# Editing a minibinder against ribosomal protein bS16

The target was small ribosomal subunit protein bS16 from Flavobacteriales.

Target sequence: MSVKIRLKRIGKKHKPIYHIVVADSRSPRDGKFIEKLGTYNPHTDPPSIVLKMEDAVSWLMKGAQPTNTVRSILSKNGVLLKKHLLEGVKKGVLTDEECHKRFHGWYKKYKI

Starting binder sequence: PEYEYYFEMFELMVRLVKEHGFTKEEKVQFVDLLSEIDDKYNPPLTEEEIEAAAKKVLEARAAQ

The predicted pose of the binder on its target:
Amino acid sequence: MSVKIRLKRIGKKHKPIYHIVVADSRSPRDGKFIEKLGTYNPHTDPPSIVLKMEDAVSWLMKGAQPTNTVRSILSKNGVLLKKHLLEGVKKGVLTDEECHKRFHGWYKKYKI
Amino acid sequence: PEYEYYFEMFELMVRLVKEHGFTKEEKVQFVDLLSEIDDKYNPPLTEEEIEAAAKKVLEARAAQ
């Protein structure tokens, strides 16, 4: 079973927004999903990203494949960096403390 | 690294929306076009693909 993280369009013509969802790759893009990870609202300036960080990282570590557009959203929110650092911890290249320090350094610099 | 690349691609998307003053409808058109590229998964999302999606939104605007 292949799992993707993708955008699902929600709402009607006046305020369409997107849910960031985990779904089976065989499911229709706007159909059934396994879990909602957050929302992406492109209508604000800057665009609004609300995301369950730990859940998103957990799914990525399990091999879920974000679409390219979702990958950009996850990168802006720091999820891809955290996944990268946690992979380093798993391989023994980083300690947990080093991972935390690097992520918080990035977050303070690029948050929003 | 991958996380830096996609960070820059997000910034490009934001920049294009601001540059062209996309309306609410045009922002949705833009996101939907980018999602369509995702359905044809190939090499990583490129600057050219993002710019082409923005151009298609502008072309739709001009046709109205």
């Amino acid at each position: 079973m292949s799992v993707k993280i993708r955008l699902k369009r929600i709402g009607k013509k006046h305020k369409p927004i997107y849910h960031i969802v985990v779904a089976d790759s065989r499911s229709p893009r706007d159909g059934k999903f396994i879990e909602k990870l957050g929302t992406y609202n492109p209508h604000t300036d800057p665009p609004s990203i609300v995301l369950k960080m730990e859940d998103a990282v957990s799914w990525l570590m399990k091999g879920a494949q974000p679409t390219n557009t979702v990958r950009s959203i996850l990168s802006k929110n720091g999820v891809l960096l955290k996944k990268h650092l946690l992979e380093g911890v798993k391989k023994g290249v980083l300690t947990d403390e080093e991972c935390h320090k690097r992520f918080h350094g990035w977050y303070k610099k690029y948050k929003i | 690294p991958e996380y830096e690349y996609y960070f820059e691609m997000f910034e490009l998307m934001v920049r294009l929306v601001k540059e062209h003053g996309f309306t609410k409808e045009e922002k949705v058109q833009f996101v939907d076009l980018l999602s369509e590229i995702d359905d044809k998964y190939n090499p990583p999302l490129t600057e050219e693909e993002i710019e082409a999606a923005a151009k298609k939104v502008l072309e739709a605007r001009a046709a109205q």

Every structure and binding outcome here was predicted by computation, and none was measured in an experiment.

## The binder's first helix

The first variant combined Y3→F, F10→L and K18→V, and was a large predicted loss for binding. In the starting binder, Y3 lay against the target's L80, L81 and H84, F10 sat among the target's Y40, I49, S72, I73 and K76, and K18 formed a salt bridge with the target's D45. The variant could not be placed reliably on the target, and no single edit could be blamed. The starting sequence remained the working design.

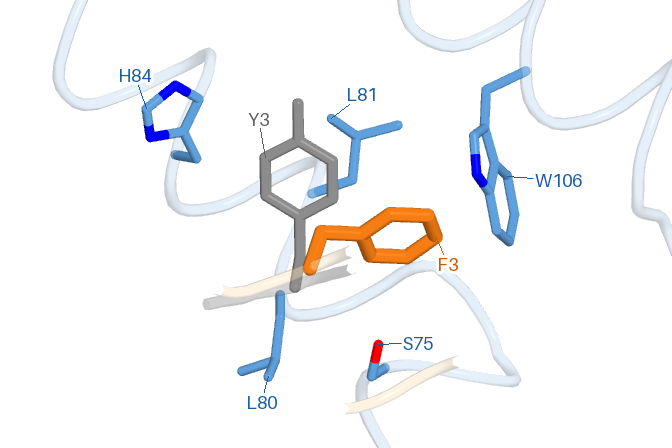
Y3→F laid onto the earlier design's pose, with the old side chain gray, the new one orange, and target residues S75, L80, L81, H84 and W106 blue. Each close-up shows one of several predicted models, with close polar atoms joined by dashes; the text follows the consensus of the predictions, so the two can differ.

Together, F10→W, E11→D and E36→Y were expected to weaken binding greatly. They enlarged the ring at position 10, shortened the acid that paired with the target's K76, and changed a second-helix residue with no lasting contact. Crowding or a broken salt bridge were both plausible, but no dependable structure emerged to settle the matter. The edits were dropped.

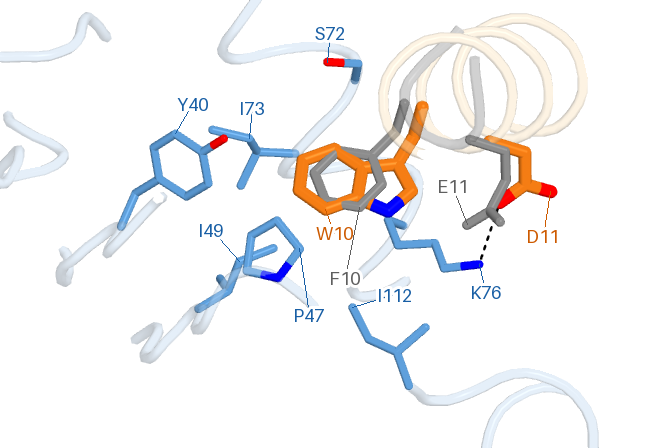
F10→W and E11→D among target residues Y40, P47, I49, S72, I73 and K76.

Following M13→E, the modelled complex was about equally stable. The methionine had only grazed the target's S72, whereas glutamate hydrogen-bonded to it. A polar group must shed water to make such a bond, which may have cancelled the benefit. The working design kept M13.

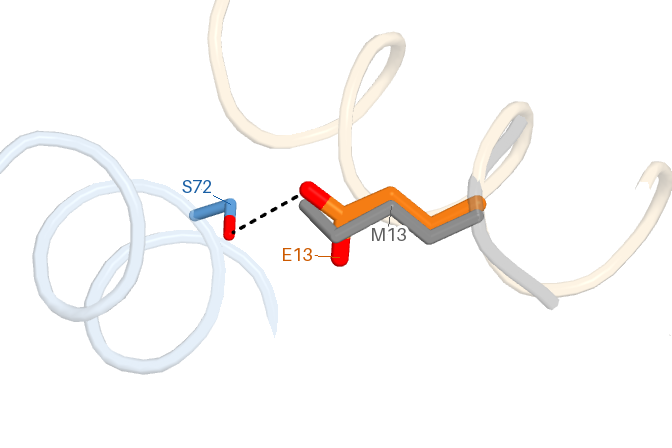
M13→E beside the target's S72.

## The target's strands and helices

The predicted consequence of S35→M, in the binder's second helix, was strengthened binding. Serine had scarcely reached the target's L7, R29 and T69, while methionine settled against the target's strand residues L7 and Y18. The longer, nonpolar side chain probably covered hydrophobic surface that serine left open. A salt bridge also appeared between the binder's K27 and the target's D45. M35 joined the working design.

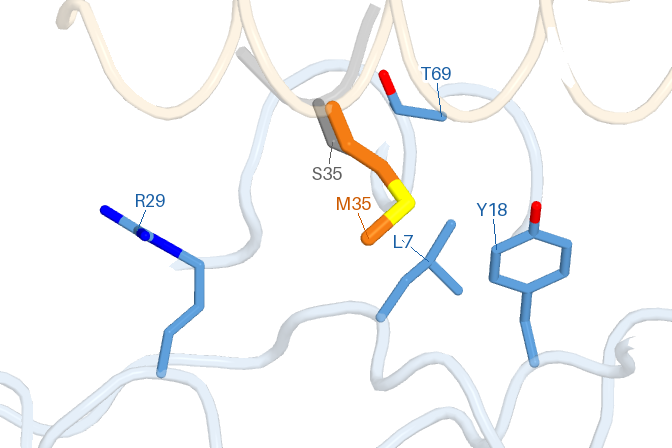
S35→M with target residues L7, Y18, R29 and T69.

Once F7→M, F10→R and L45→F were made, the binder was predicted to grip far more loosely than the working design. M7 lost the phenylalanine's contacts with the target's K76 and W106. R10 gave up the target's Y40, I49 and I73 and put a positive charge near K76, itself positive. In the binder's loop, F45 added contact with the target's T69, while elsewhere the salt bridges of binder residues E11 and K27 disappeared. Lost packing and repulsion were likely causes, though their shares could not be separated, and the variant was discarded.

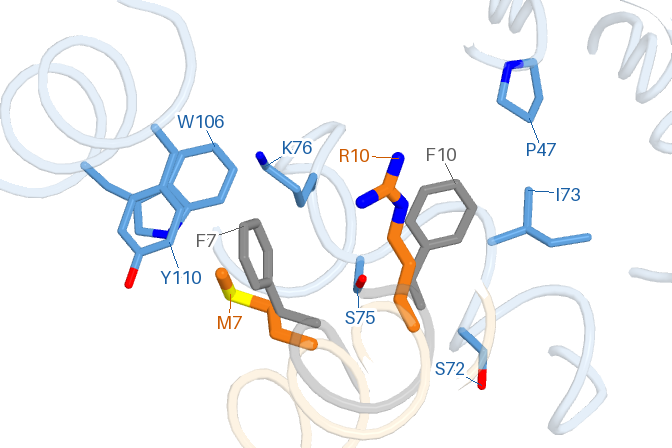
F10→R and F7→M with target residues P47, S72, I73, S75, K76, W106 and Y110.

D32→M, in the second helix, was a large loss for computed binding. Aspartate had made a salt bridge with the target's R9 and a hydrogen bond with its Y18. Methionine rested against R9 but could supply neither interaction, so D32 stayed. Although methionine had helped one helical turn away, this part of the strands apparently called for a charged partner.

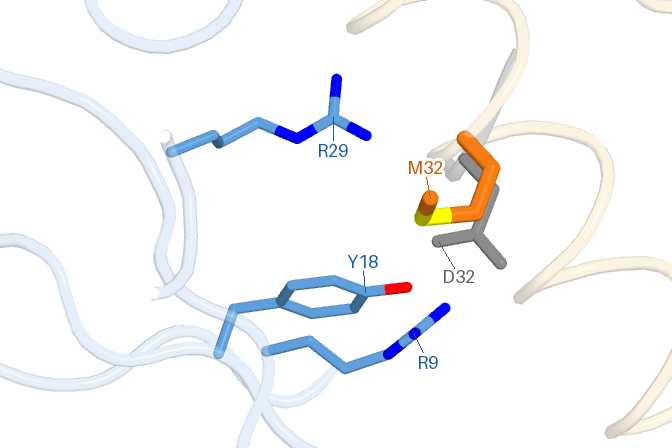
D32→M near target residues R9, Y18 and R29.

Y3→W was expected to strengthen binding. Tryptophan preserved the backbone hydrogen bond to the target's S75 and the packing against its L80, L81 and H84, and also reached its W106. The larger ring system seemed to span this helical patch more fully. The binder's F10 gained contact with the target's P47 as well, and W3 was carried forward.

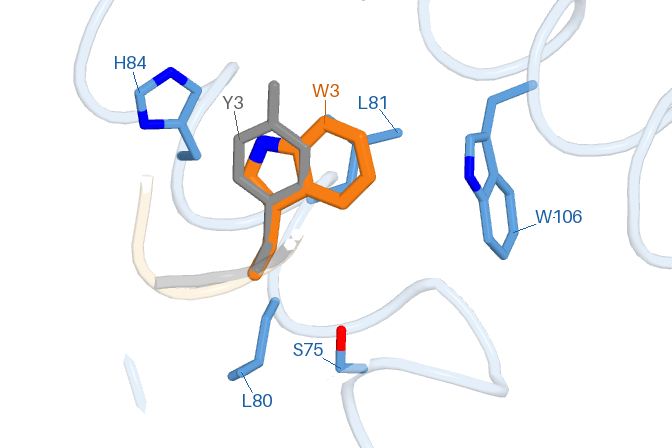
Y3→W with target residues S75, L80, L81, H84 and W106.

Following F10→L alone, the predicted complex was far less stable. Phenylalanine had nestled among the target's Y40, P47, I49, S72, I73 and K76, and with leucine no trustworthy binding arrangement was found. Leucine is hydrophobic too, so the ring's size and flat shape probably mattered. This edit could by itself have accounted for the first variant's result, although that did not clear its companions. F10 was retained.

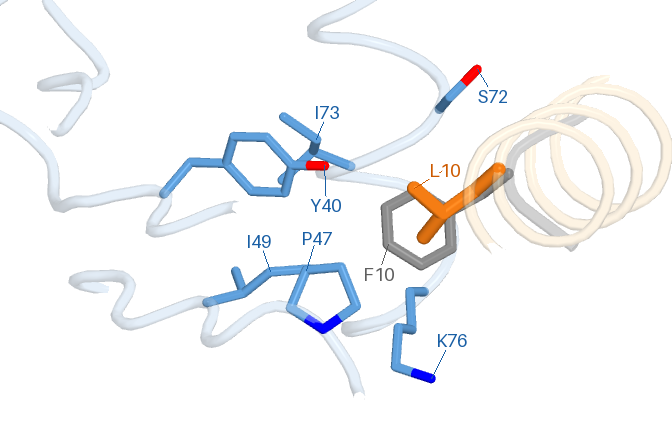
F10→L among target residues Y40, P47, I49, S72, I73 and K76.

## Along the binder's second helix

The computed consequence of K24→S was stronger binding. Lysine had leaned on H43 in a target loop, and serine kept that contact while adding a hydrogen bond to it. The new bond may have helped, as may removing a positive charge from the neighbourhood of the target's K15. S24 entered the working design.

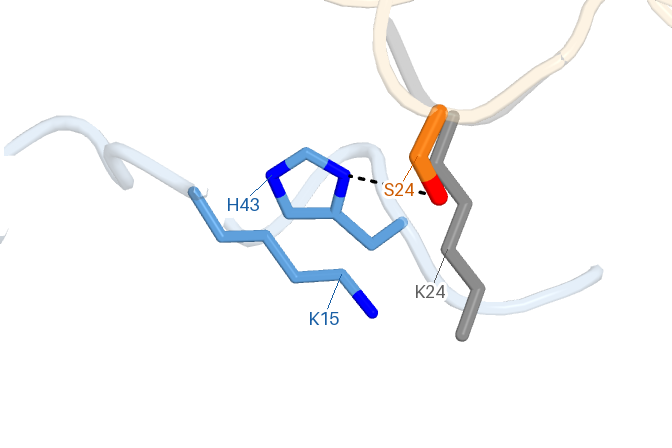
K24→S beside target residues K15 and H43.

With M35→V in place, the binder was predicted to hold on about as tightly as the working design. Valine still touched the target's L7 but traded its Y18 for R29. Elsewhere, the binder's D38 gained a hydrogen bond to the backbone of the target's N68, and the binder's V31 lost contact with the target's P42. Nonpolar contact with L7 may have been what both residues offered over serine. M35 stayed.

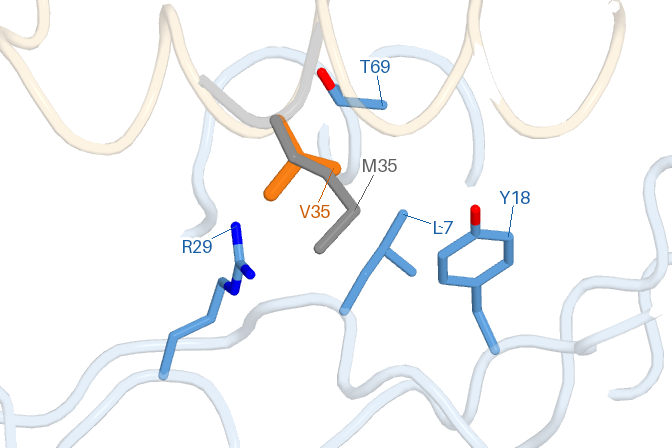
M35→V with target residues L7, Y18, R29 and T69.

L34→H was binding-neutral in the prediction. Histidine lay against the target's T69, which leucine had only brushed, while the binder's S24 lost its packing with the target's H43. As at position 13, a closer contact brought no evident benefit, and the edit was not adopted.

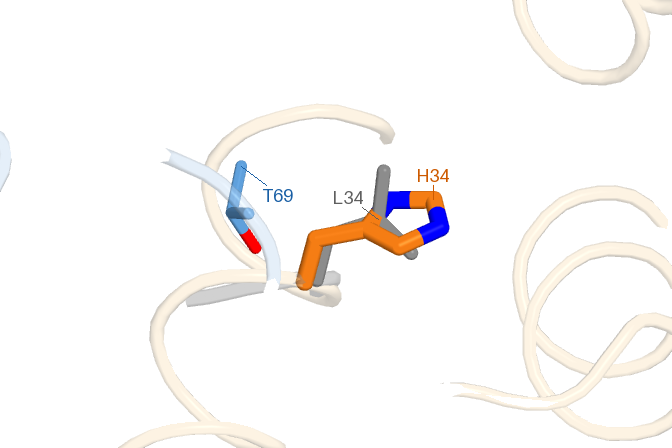
L34→H next to the target's T69.

## The target's helical face and its surroundings

The combination of Y6→G, F10→M and M35→F was expected to weaken binding severely. The binder's Y6 had hydrogen-bonded to the target's N68 and lain along its R71 and S72. Glycine removed that side chain and also tends to destabilize helices, while methionine took the ring from position 10. The variant had no credible placement on the target, so the bulkier F35 could not be judged. None of the edits was kept.

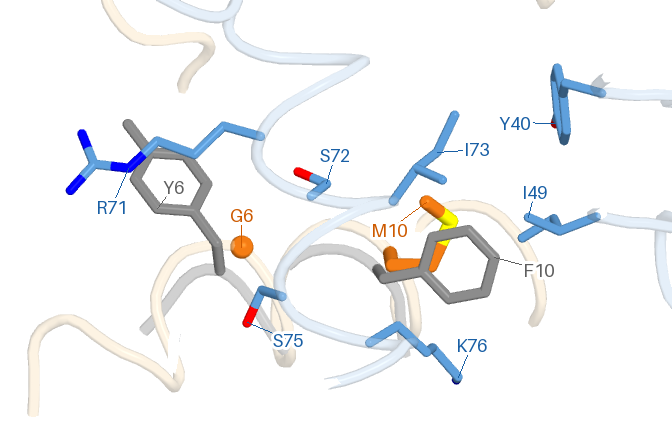
F10→M and Y6→G with target residues Y40, I49, R71, S72, I73, S75 and K76.

Following F10→Y, E25→D and P43→G, the modelled complex was more stable. Y10 kept an aromatic ring against the target's I49, S72, I73 and K76, but no longer met its Y40 or P47. Binder position 25, in the second helix, made no persistent contact before or after, and G43 in the loop made the same backbone hydrogen bond to the target's N68 as proline had. The binder's S24 also let go of the target's H43. These contacts did not explain the gain, and no single edit could take credit. All three passed into the working design.

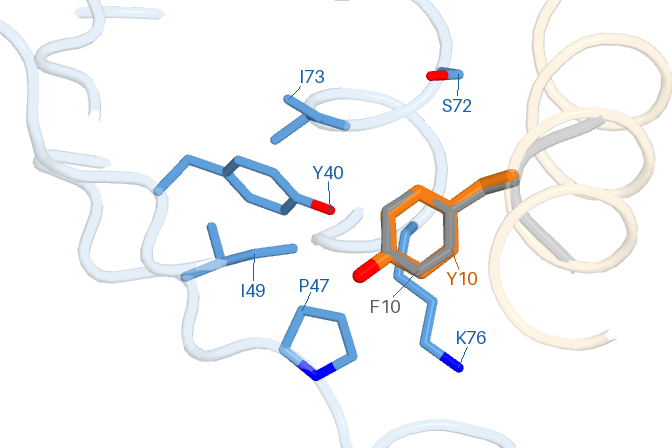
F10→Y among target residues Y40, P47, I49, S72, I73 and K76.

The predicted consequence of Y6→F was weakened binding. The ring still lay against the target's N68, R71 and S72, but without its hydroxyl it lost the hydrogen bond to N68. Because the ring's packing survived, the comparison suggested that this bond was useful. New contact between the binder's M13 and the target's S72 did not make up the difference, and Y6 remained.

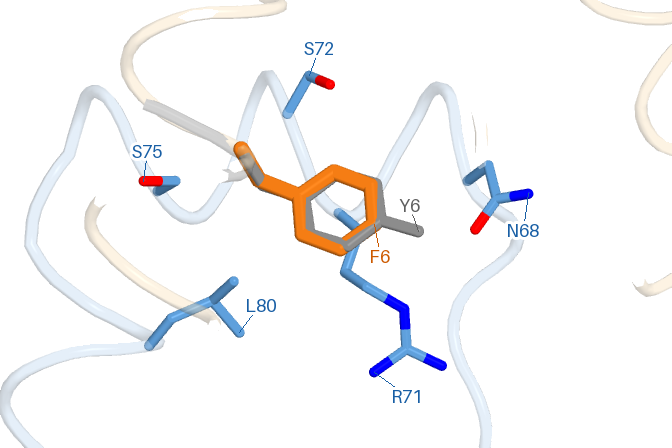
Y6→F with target residues N68, R71, S72, S75 and L80.

Once E2→W was made, near the start of the first helix, the modelled grip was far looser than the working design's. A salt bridge with the target's R71 gave way to contact with its L80. The binder's W3 and F7 both lost touch with the target's W106, and W3 lost its backbone hydrogen bond to the target's S75. Besides removing a charge pair, the bulky ring seemed to have unsettled its neighbours. E2 was kept.

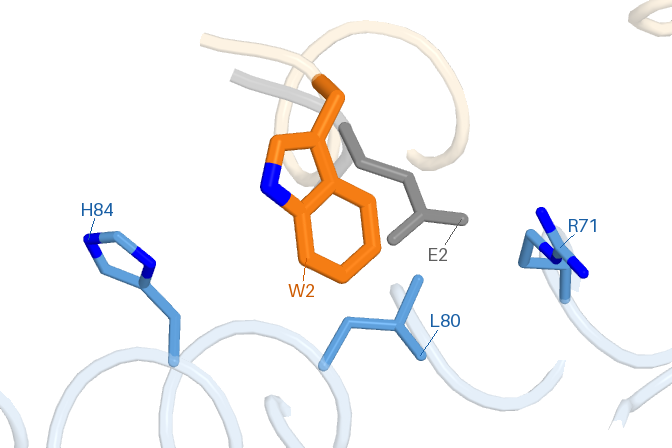
E2→W near target residues R71, L80 and H84.

F7→I was a predicted loss for binding. Phenylalanine had spanned the target's S75, K76, W106 and Y110, whereas isoleucine touched only S75 and lacked the backbone hydrogen bond to it. The binder's Y6 also stopped packing against the target's N68. A shorter, branched side chain probably could not reach the target's aromatic residues, and the edit was set aside.

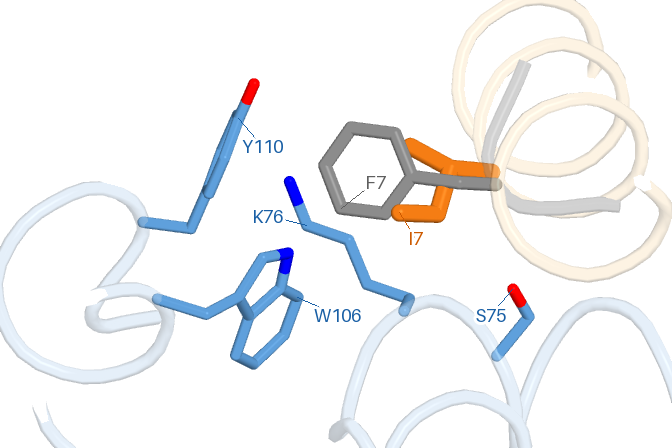
F7→I with target residues S75, K76, W106 and Y110.

V31→T, in the second helix, was expected to weaken binding sharply. Valine had rested on the target's Y18 and P42, and threonine kept only Y18. The two are similar in shape, so placing a hydroxyl in a largely nonpolar spot was a likely cost. The backbone hydrogen bond to the target's S75 also moved from the binder's W3 to Y6, suggesting a wider shift. New contacts, including a salt bridge from the binder's K27 to the target's D45, did not compensate, and V31 stayed.

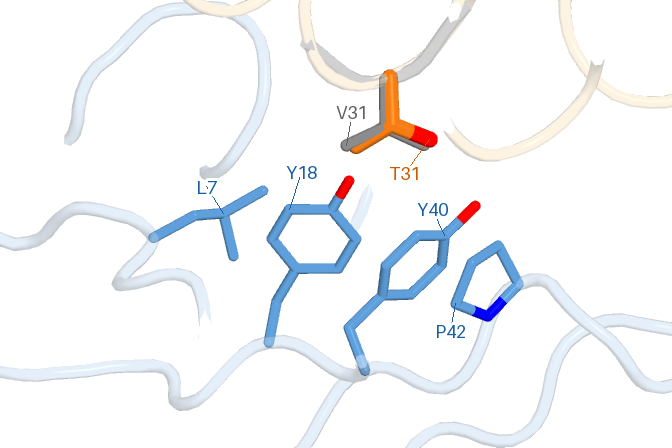
V31→T among target residues L7, Y18, Y40 and P42.

## The whole interface

The best design overall carried Y3→W, F10→Y, K24→S, E25→D, S35→M and P43→G. It was predicted to bind far better than the starting design, and its interface was modelled with confidence.

Final binder sequence: PEWEYYFEMYELMVRLVKEHGFTSDEKVQFVDLLMEIDDKYNGPLTEEEIEAAAKKVLEARAAQ

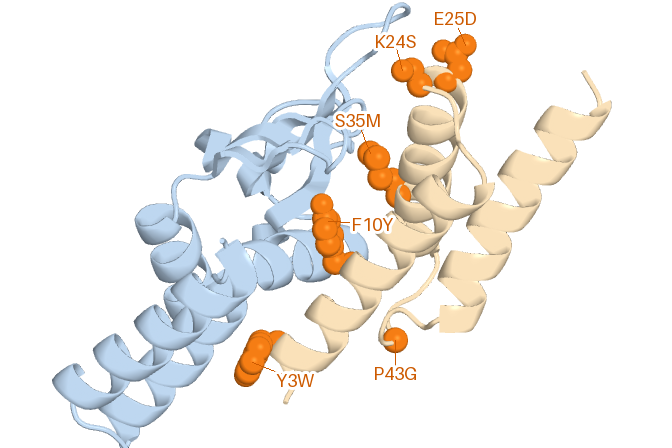
The whole final complex, with the target pale blue, the binder pale orange, and side chains that differ from the start as orange spheres.

On the binder's first helix, the predictions favored a row of aromatic side chains: tryptophan at position 3 and phenylalanine at 7, both reaching the target's W106, tyrosine at 6 to bond with the target's N68, and phenylalanine or tyrosine at 10 against the target's I49 and I73. On the second helix they favored nonpolar residues facing the target's strands, with valine at 31 and methionine or valine at 35, and they preferred serine to lysine at 24.

Acids at binder positions 2 and 32, paired with the target's R71 and R9, were strongly favored over the hydrophobic replacements tried. The binder's E11 paired with the target's K76, and its D38 hydrogen-bonded to the target's T67 and T69, though neither was tested alone. The predictions argued against replacing the rings at 7 or 10 with aliphatic side chains, removing the hydroxyl at 6, adding one at 31, or trading the salt bridges at 2 and 32 for hydrophobic bulk.